The starting design was a nanobody directed at an archaeal ketosteroid isomerase-related protein, and the modelling could not place it on that target with any confidence. All structures and binding effects described here were computed rather than measured.

Target sequence: MDRTACVREYYRCLDADDYETLRSLLAPDFVQRRPDREFTGRDAFVSFMESERPVTDTTHELTTLCDAPMGIAAYGHVVAADGESLFEFIDVFRFDGDQITELETYA

Starting nanobody: QLQLVESGGGLVQAGGSLRLSCTASGSSKGMGWFRQGPGKEREFVAVIILKNGPLYYVDSVKGRFTISRDNAKNTLYLQMNSLKSEDTAVYYCAAFYASPKDARIYWGKGTRVTVSS

Here is the predicted structure of the unmutated complex.
């Protein structure tokens, strides 16, 4: 699976609550940095997304994916179940082989 | 809060060059250029993360556009070379992480670039 397909699958997993597949996309030492917090380790991140997400039943609508030697930048917006656009985001993904090692989210 | 002022847009013949500038009223973690062509969604063009950090370009502009940042002036640049008609768009400056407590994406008003054949 190429890097672009991996990023699209990441968002599919979130939108479909497919945490088994999500876990397989992430390196064990995966880190996500958000404006207000950081998740260190794949298990901490996936456990949070599975059990403690403050907003569920949303869709990530991607506008642009940009492939670069160091990673992928994604731009899009999150849409609620009722179709309301909640916020725009920029996600920057870094990889080691086929797995995501870092995600920095700007929203 | 954070204000962005773009300049440098205009009419240019295909194959020509333009340099866009964007001055921010304060510092931010990342800045970038986006564009919206006629009848299209706004798309990512180029982003620079941190002061000297990684650069990201959409495939259609690689090798032709160069993003750069003068951190002392809080100014972002986009050097656009070998312009094509499909580069015609309103170009928007964006900034994000203006401070640790302000994670919003801030947008400029845009500057129009028209590439004539």

Numbering runs sequentially along each chain, without an antibody scheme. Every mutation was in the binder, and each design was compared with the baseline, meaning the best design up to that point.

## Design 1: Pro54→Ser

Swapping in Pro54→Ser gave a far stronger predicted binder, which became the baseline. The nanobody now had a defined pose, with its Ser54 against Met70 in a target loop. Replacing proline frees the backbone and restores its NH group, which may have helped the binder loop settle.

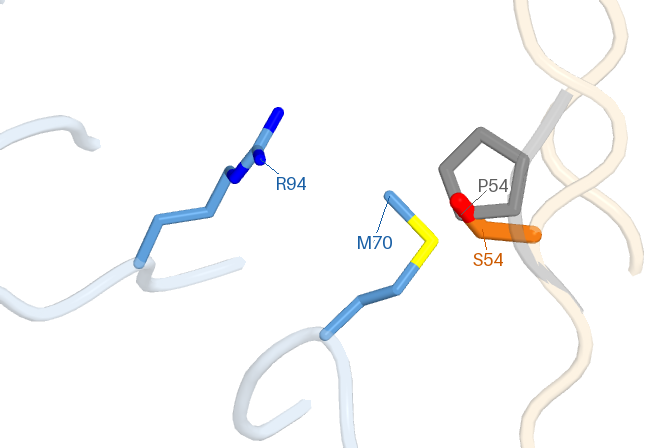
Pro54→Ser near target Met70 and Arg94, with the old side chain gray, the new one orange and target residues blue. These views use one predicted model apiece and draw its polar contacts as dashes; the description keeps to bonds found in a majority of the models.

## Design 2: Tyr56→Leu + Pro100→Ser

Tyr56→Leu + Pro100→Ser was expected to weaken binding greatly. Tyr56 had covered a hydrophobic patch on the target's strands (Ala68, Ile72, Ala73 and Val92), while Pro100 had only grazed target Pro35 and Asp36. No reliable pose remained. Losing the ring seemed the likelier cause, though the mutations were not separated.

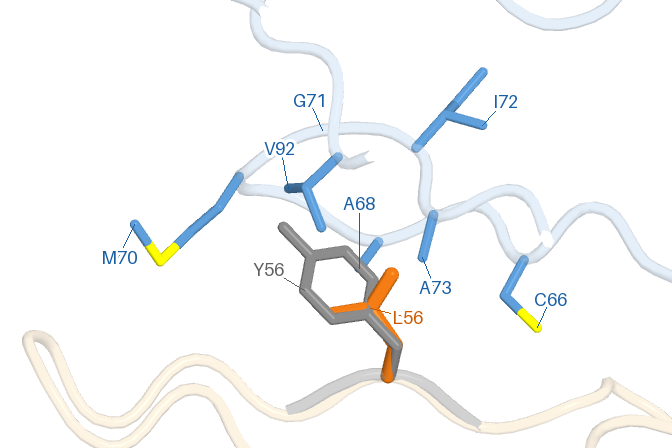
Tyr56→Leu overlaid on the earlier pose, near target Ala68, Ile72 and Val92.

## Design 3: Tyr56→Thr

Introduced into the baseline, Tyr56→Thr severely impaired modelled binding. This change alone left the pose uncertain, probably because a short, branched threonine could not span the patch the ring had covered.

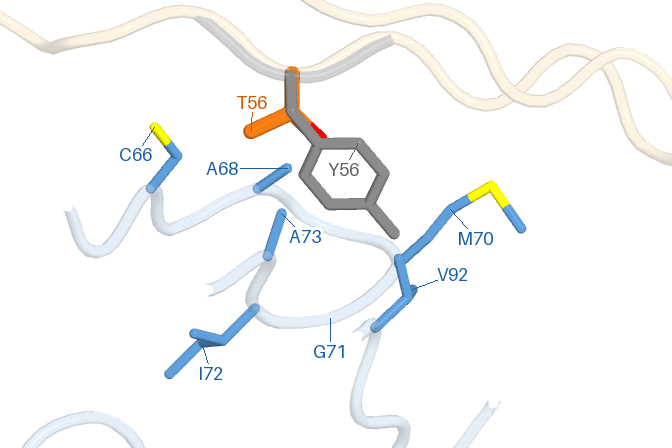
Tyr56→Thr overlaid on the earlier pose, near target Ala68, Ala73 and Val92.

## Design 4: Ser54→Pro + Pro100→Arg

The computed verdict on Ser54→Pro + Pro100→Arg was much worse binding. Position 54 still met target Met70, position 100 still skimmed target Pro35 and Asp36, and binder Trp107 gained contact with target Tyr75. These contacts did not explain the drop, though Design 1 made the returning proline a suspect.

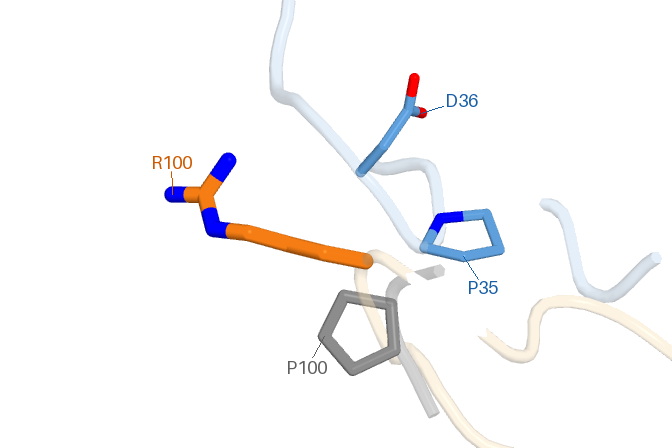
Pro100→Arg beside target Pro35 and Asp36.

## Design 5: Phe96→Val

After Phe96→Val, predicted affinity was far lower. Phe96 had rested against target Ile90 and Tyr106, and without it the binder had no dependable placement. Valine is also hydrophobic, so the ring's size and shape apparently mattered.

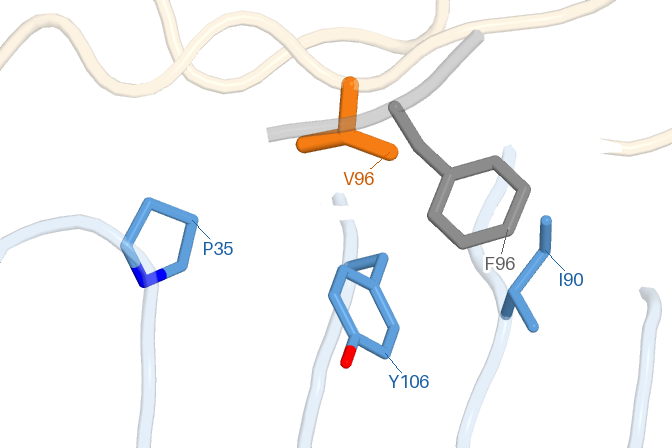
Phe96→Val near target Pro35, Ile90 and Tyr106.

## Design 6: Leu55→Thr + Tyr56→Phe

Swapping in Leu55→Thr + Tyr56→Phe produced a stronger predicted binder, and both mutations were carried forward. Position 55 only brushed target Ala68 before and after. Phe56 kept tyrosine's partners and added target Met70 and Gly71, suggesting that the nonpolar patch suited a ring without a hydroxyl, although neither mutation was tested alone.

Elsewhere, binder Tyr97 gained contact with target Arg34 and Tyr106, including a hydrogen bond to the Arg34 backbone. Binder Phe44 and Val58 lost touch with target Ala73 and Thr64, respectively.

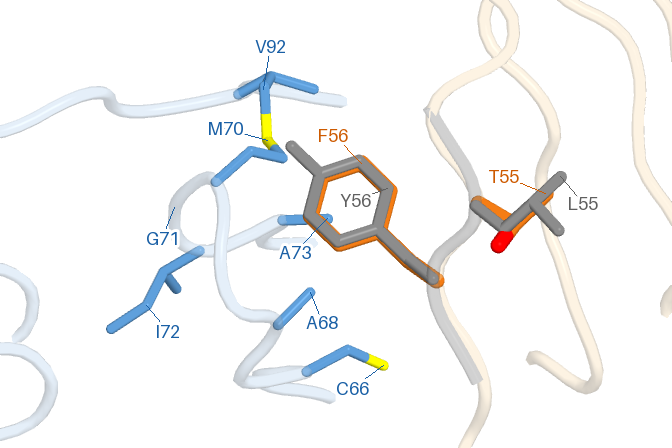
Leu55→Thr + Tyr56→Phe near target Ala68, Met70, Gly71 and Val92.

## Design 7: Phe96→Gly

Phe96→Gly was expected to weaken binding sharply. Glycine made no stable contact where the ring had bridged target Ile90 and Tyr106, and binder Tyr97 lost its hydrogen bonds to the target backbone at Arg34 and Pro35. Binder Phe34 reached Ile90, evidently without making up the loss.

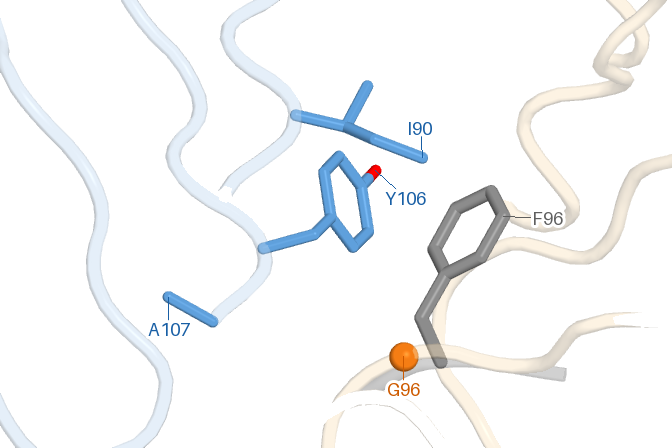
Phe96→Gly near target Ile90, Tyr106 and Ala107.

## Design 8: Ser54→Gly + Phe56→Asp

Placed in the baseline, Ser54→Gly + Phe56→Asp badly impaired predicted binding. Both original residues had touched target Met70, and the variant had no convincing pose. Burying aspartate's charge on the hydrophobic patch would be costly, and glycine may also have loosened the binder loop.

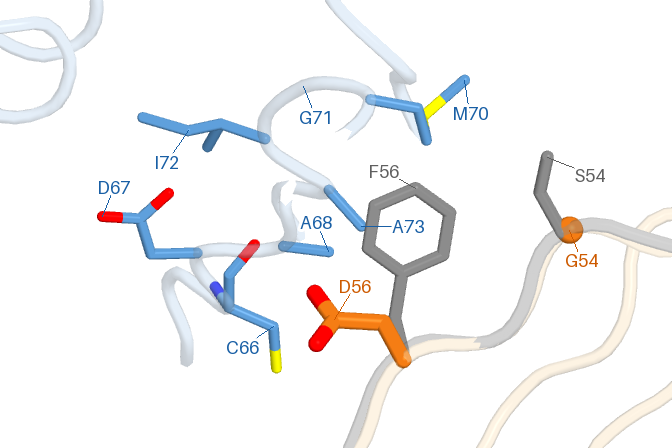
Ser54→Gly + Phe56→Asp overlaid on the earlier pose, near target Asp67, Ala68 and Met70.

## Design 9: Phe56→Met + Ala103→Tyr

For Phe56→Met + Ala103→Tyr, the modelled verdict was far poorer binding. Met56 touched target Cys66, Ala68 and Met70 but missed Gly71, Ile72, Ala73 and Val92. Where Ala103 had met only target Pro35, Tyr103 also reached Arg33, Arg34 and Tyr106 and made a backbone hydrogen bond with Ala107.

The pose shifted, taking binder Lys29 and Ile49 off target Tyr106 and bringing binder Glu41 near the like-charged target Glu61. The new contacts seemed to come at the expense of the overall fit.

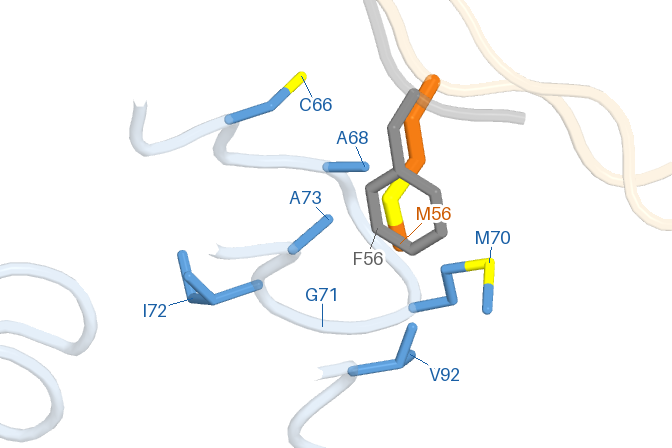
Phe56→Met near target Cys66, Ala68, Met70 and Val92.

## Design 10: Ile49→Leu + Thr55→Ser

After Ile49→Leu + Thr55→Ser, computed affinity was about the same, so the baseline stayed. Leu49 kept target Tyr106 and added Val92, Ser55 remained at the fringe of target Ala68, and binder Val58 regained target Thr64. These conservative changes added contacts without a clear benefit.

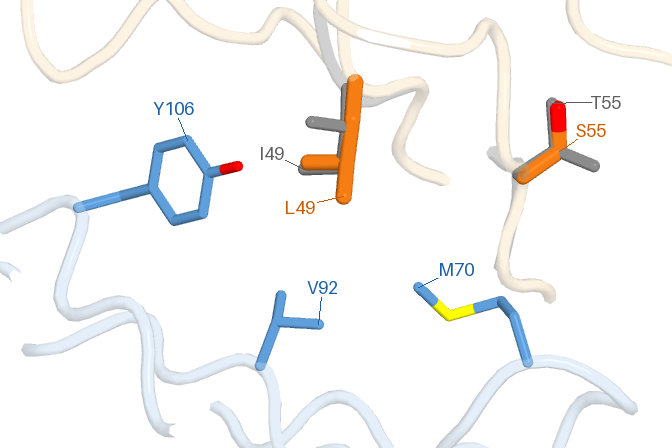
Ile49→Leu + Thr55→Ser near target Met70, Val92 and Tyr106.

## Design 11: Ser54→Arg

Swapping in Ser54→Arg left a much weaker predicted binder. Arginine kept the contact with target Met70 but also pressed against target Arg94, where the positive charges probably repelled. Binder Phe56 came off Met70, and binder Tyr97 let go of target Arg34.

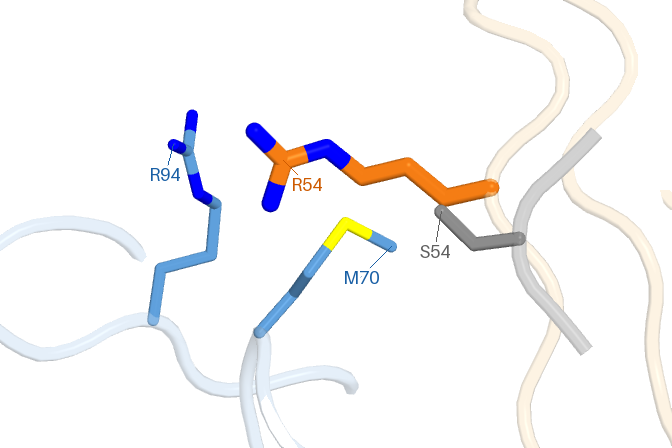
Ser54→Arg beside target Met70 and Arg94.

## Design 12: Pro100→Met + Ala103→Ile

Pro100→Met + Ala103→Ile was expected to weaken binding. Position 100 stayed marginal, Ile103 kept target Pro35 and added Ala107, and binder Ala98 also reached Pro35. However, binder Tyr97 lost its hydrogen bonds to target Arg34 and Pro35. Extra bulk or the missing proline may have reshaped the binder loop.

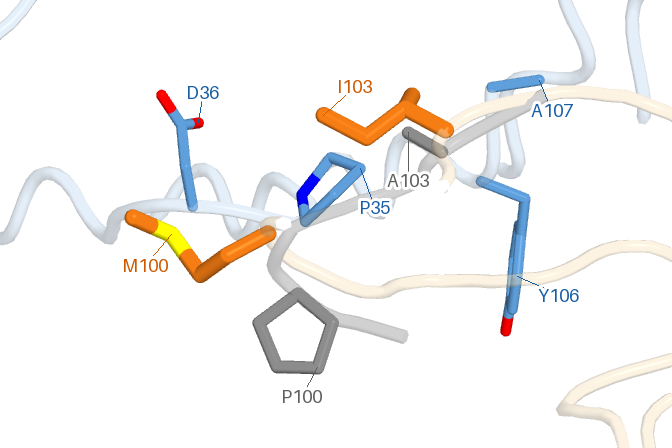
Pro100→Met + Ala103→Ile near target Pro35, Asp36 and Ala107.

## Design 13: Lys29→Ile + Pro100→Tyr

Added to the baseline, Lys29→Ile + Pro100→Tyr strongly impaired computed binding. Local contacts explained little, since position 29 still lay against target Tyr106 and position 100 still hardly reached target Pro35 and Asp36. Binder Tyr97 again lost its bonds to target Arg34 and Pro35, hinting at an indirect effect on loop shape.

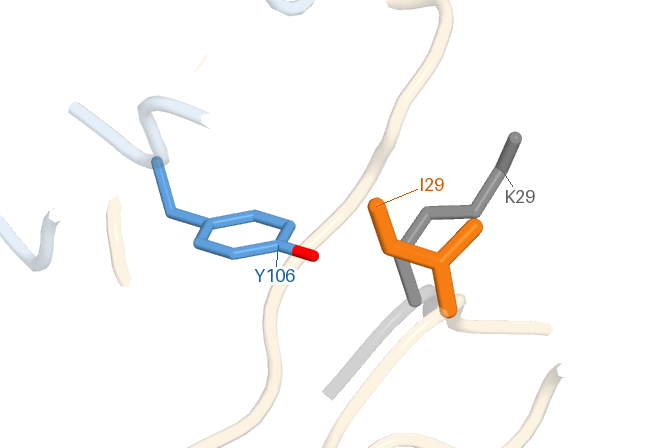
Lys29→Ile beside target Tyr106.

## Design 14: Phe56→Gly + Tyr97→Ile

The prediction for Phe56→Gly + Tyr97→Ile was far worse binding. Phe56 had covered the hydrophobic patch, while Tyr97 had contacted and hydrogen-bonded with target Arg34, Pro35 and Tyr106. The variant could not be placed reliably. Judging from Design 3, losing the ring at 56 could have been enough.

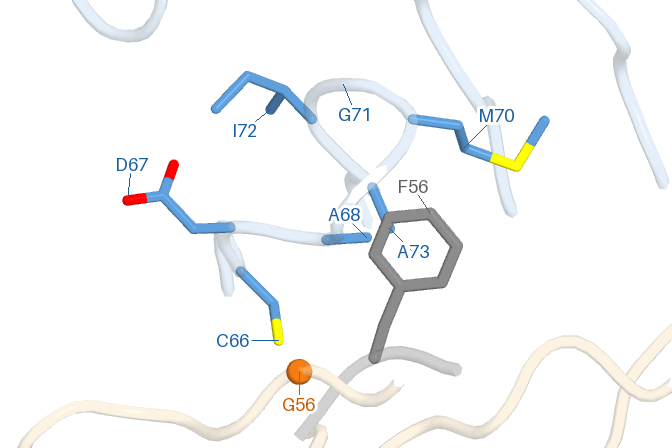
Phe56→Gly overlaid on the earlier pose, near target Ala68, Ile72 and Ala73.

## Design 15: Ser54→Arg + Pro100→Thr

After Ser54→Arg + Pro100→Thr, modelled affinity was much lower. Arg54 again reached past target Met70 to Arg94, repeating the likely repulsion, while Thr100 grazed only target Asp36. Binder Tyr97 lost its bonds to target Arg34 and Pro35, and new contacts from binder Phe34, Phe44 and Val58 did not compensate.

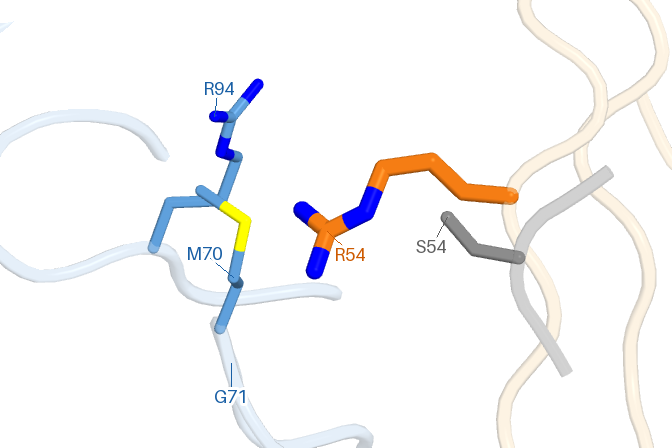
Ser54→Arg near target Met70, Gly71 and Arg94.

## Design 16: Phe96→Val

Swapping Phe96→Val into this later baseline gave a far weaker predicted binder. This time a pose survived, in which valine kept target Tyr106 but fell short of Ile90, and binder Tyr97 lost its bonds to target Arg34 and Pro35. That supported the idea that position 96 needed the ring's reach.

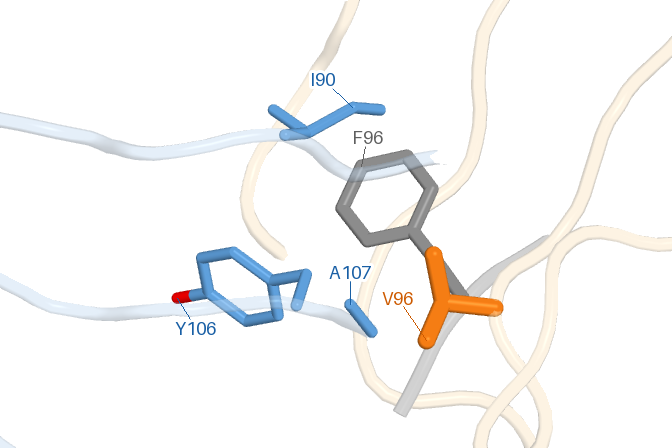
Phe96→Val near target Ile90, Tyr106 and Ala107.

## Design 17: Asn52→Asp + Tyr97→Gly

Asn52→Asp + Tyr97→Gly was expected to improve binding, and both mutations were kept. Asn52 had scarcely reached target Arg94, whereas negatively charged Asp52 formed a salt bridge with it. Gly97 gave up tyrosine's packing and hydrogen bonds, keeping only a light touch on target Tyr106, and binder Phe56 lost target Met70.

The salt bridge was a plausible source of the gain, but neither mutation was isolated. Tyr97's bonds were dispensable here, so their loss in earlier designs may have been more symptom than cause.

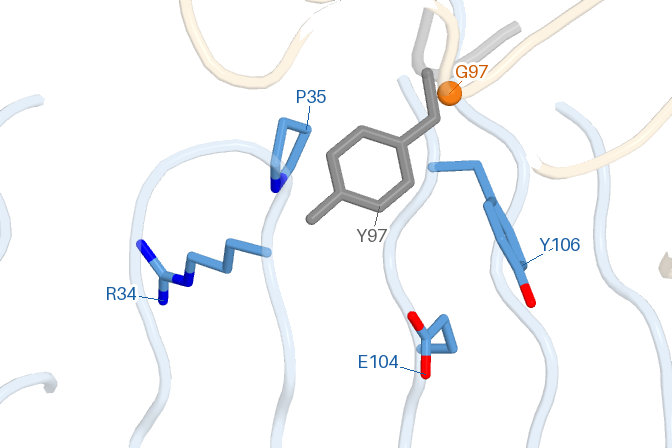
Tyr97→Gly near target Arg34, Pro35, Glu104 and Tyr106.

## The best design and what the target favored

Design 17 ranked best overall, with a confident interface and far better predicted binding than the start. It carried Asn52→Asp + Pro54→Ser + Leu55→Thr + Tyr56→Phe + Tyr97→Gly.

Final nanobody: QLQLVESGGGLVQAGGSLRLSCTASGSSKGMGWFRQGPGKEREFVAVIILKDGSTFYVDSVKGRFTISRDNAKNTLYLQMNSLKSEDTAVYYCAAFGASPKDARIYWGKGTRVTVSS

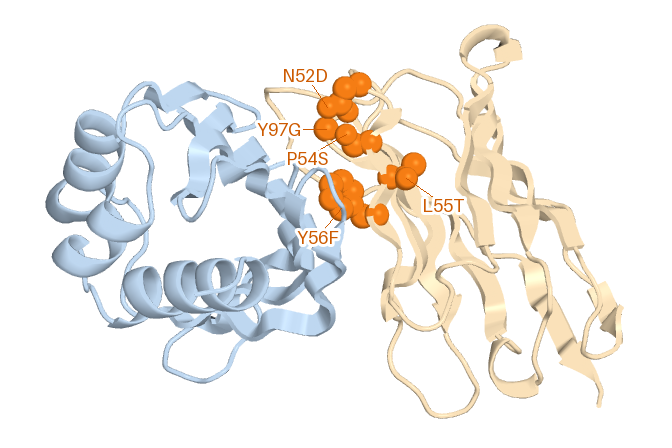
The final complex, with the target pale blue, the binder pale orange and side chains differing from the start as orange spheres.

The predictions favored aromatic anchors on the target's hydrophobic surface: binder Phe56 over target Ala68, Gly71, Ile72, Ala73 and Val92, and binder Phe96 across target Ile90 and Tyr106. Binder Lys29, Phe34, Phe44, Ile49 and Ile105 supplied the surrounding packing, and conservative changes at 49 and 55 were tolerated together.

Around target Arg94, they favored an acidic binder residue at 52 and a small polar one at 54, where serine hydrogen-bonded to that arginine in the final model. Binder Lys51 added a salt bridge to target Glu104, despite lying near target Arg33.

The changes to avoid, on these predictions, were removing the ring at binder position 56 or 96 and putting proline or arginine at 54. Keeping binder Pro100 also looked prudent, since every design replacing it fared worse, though always alongside another mutation.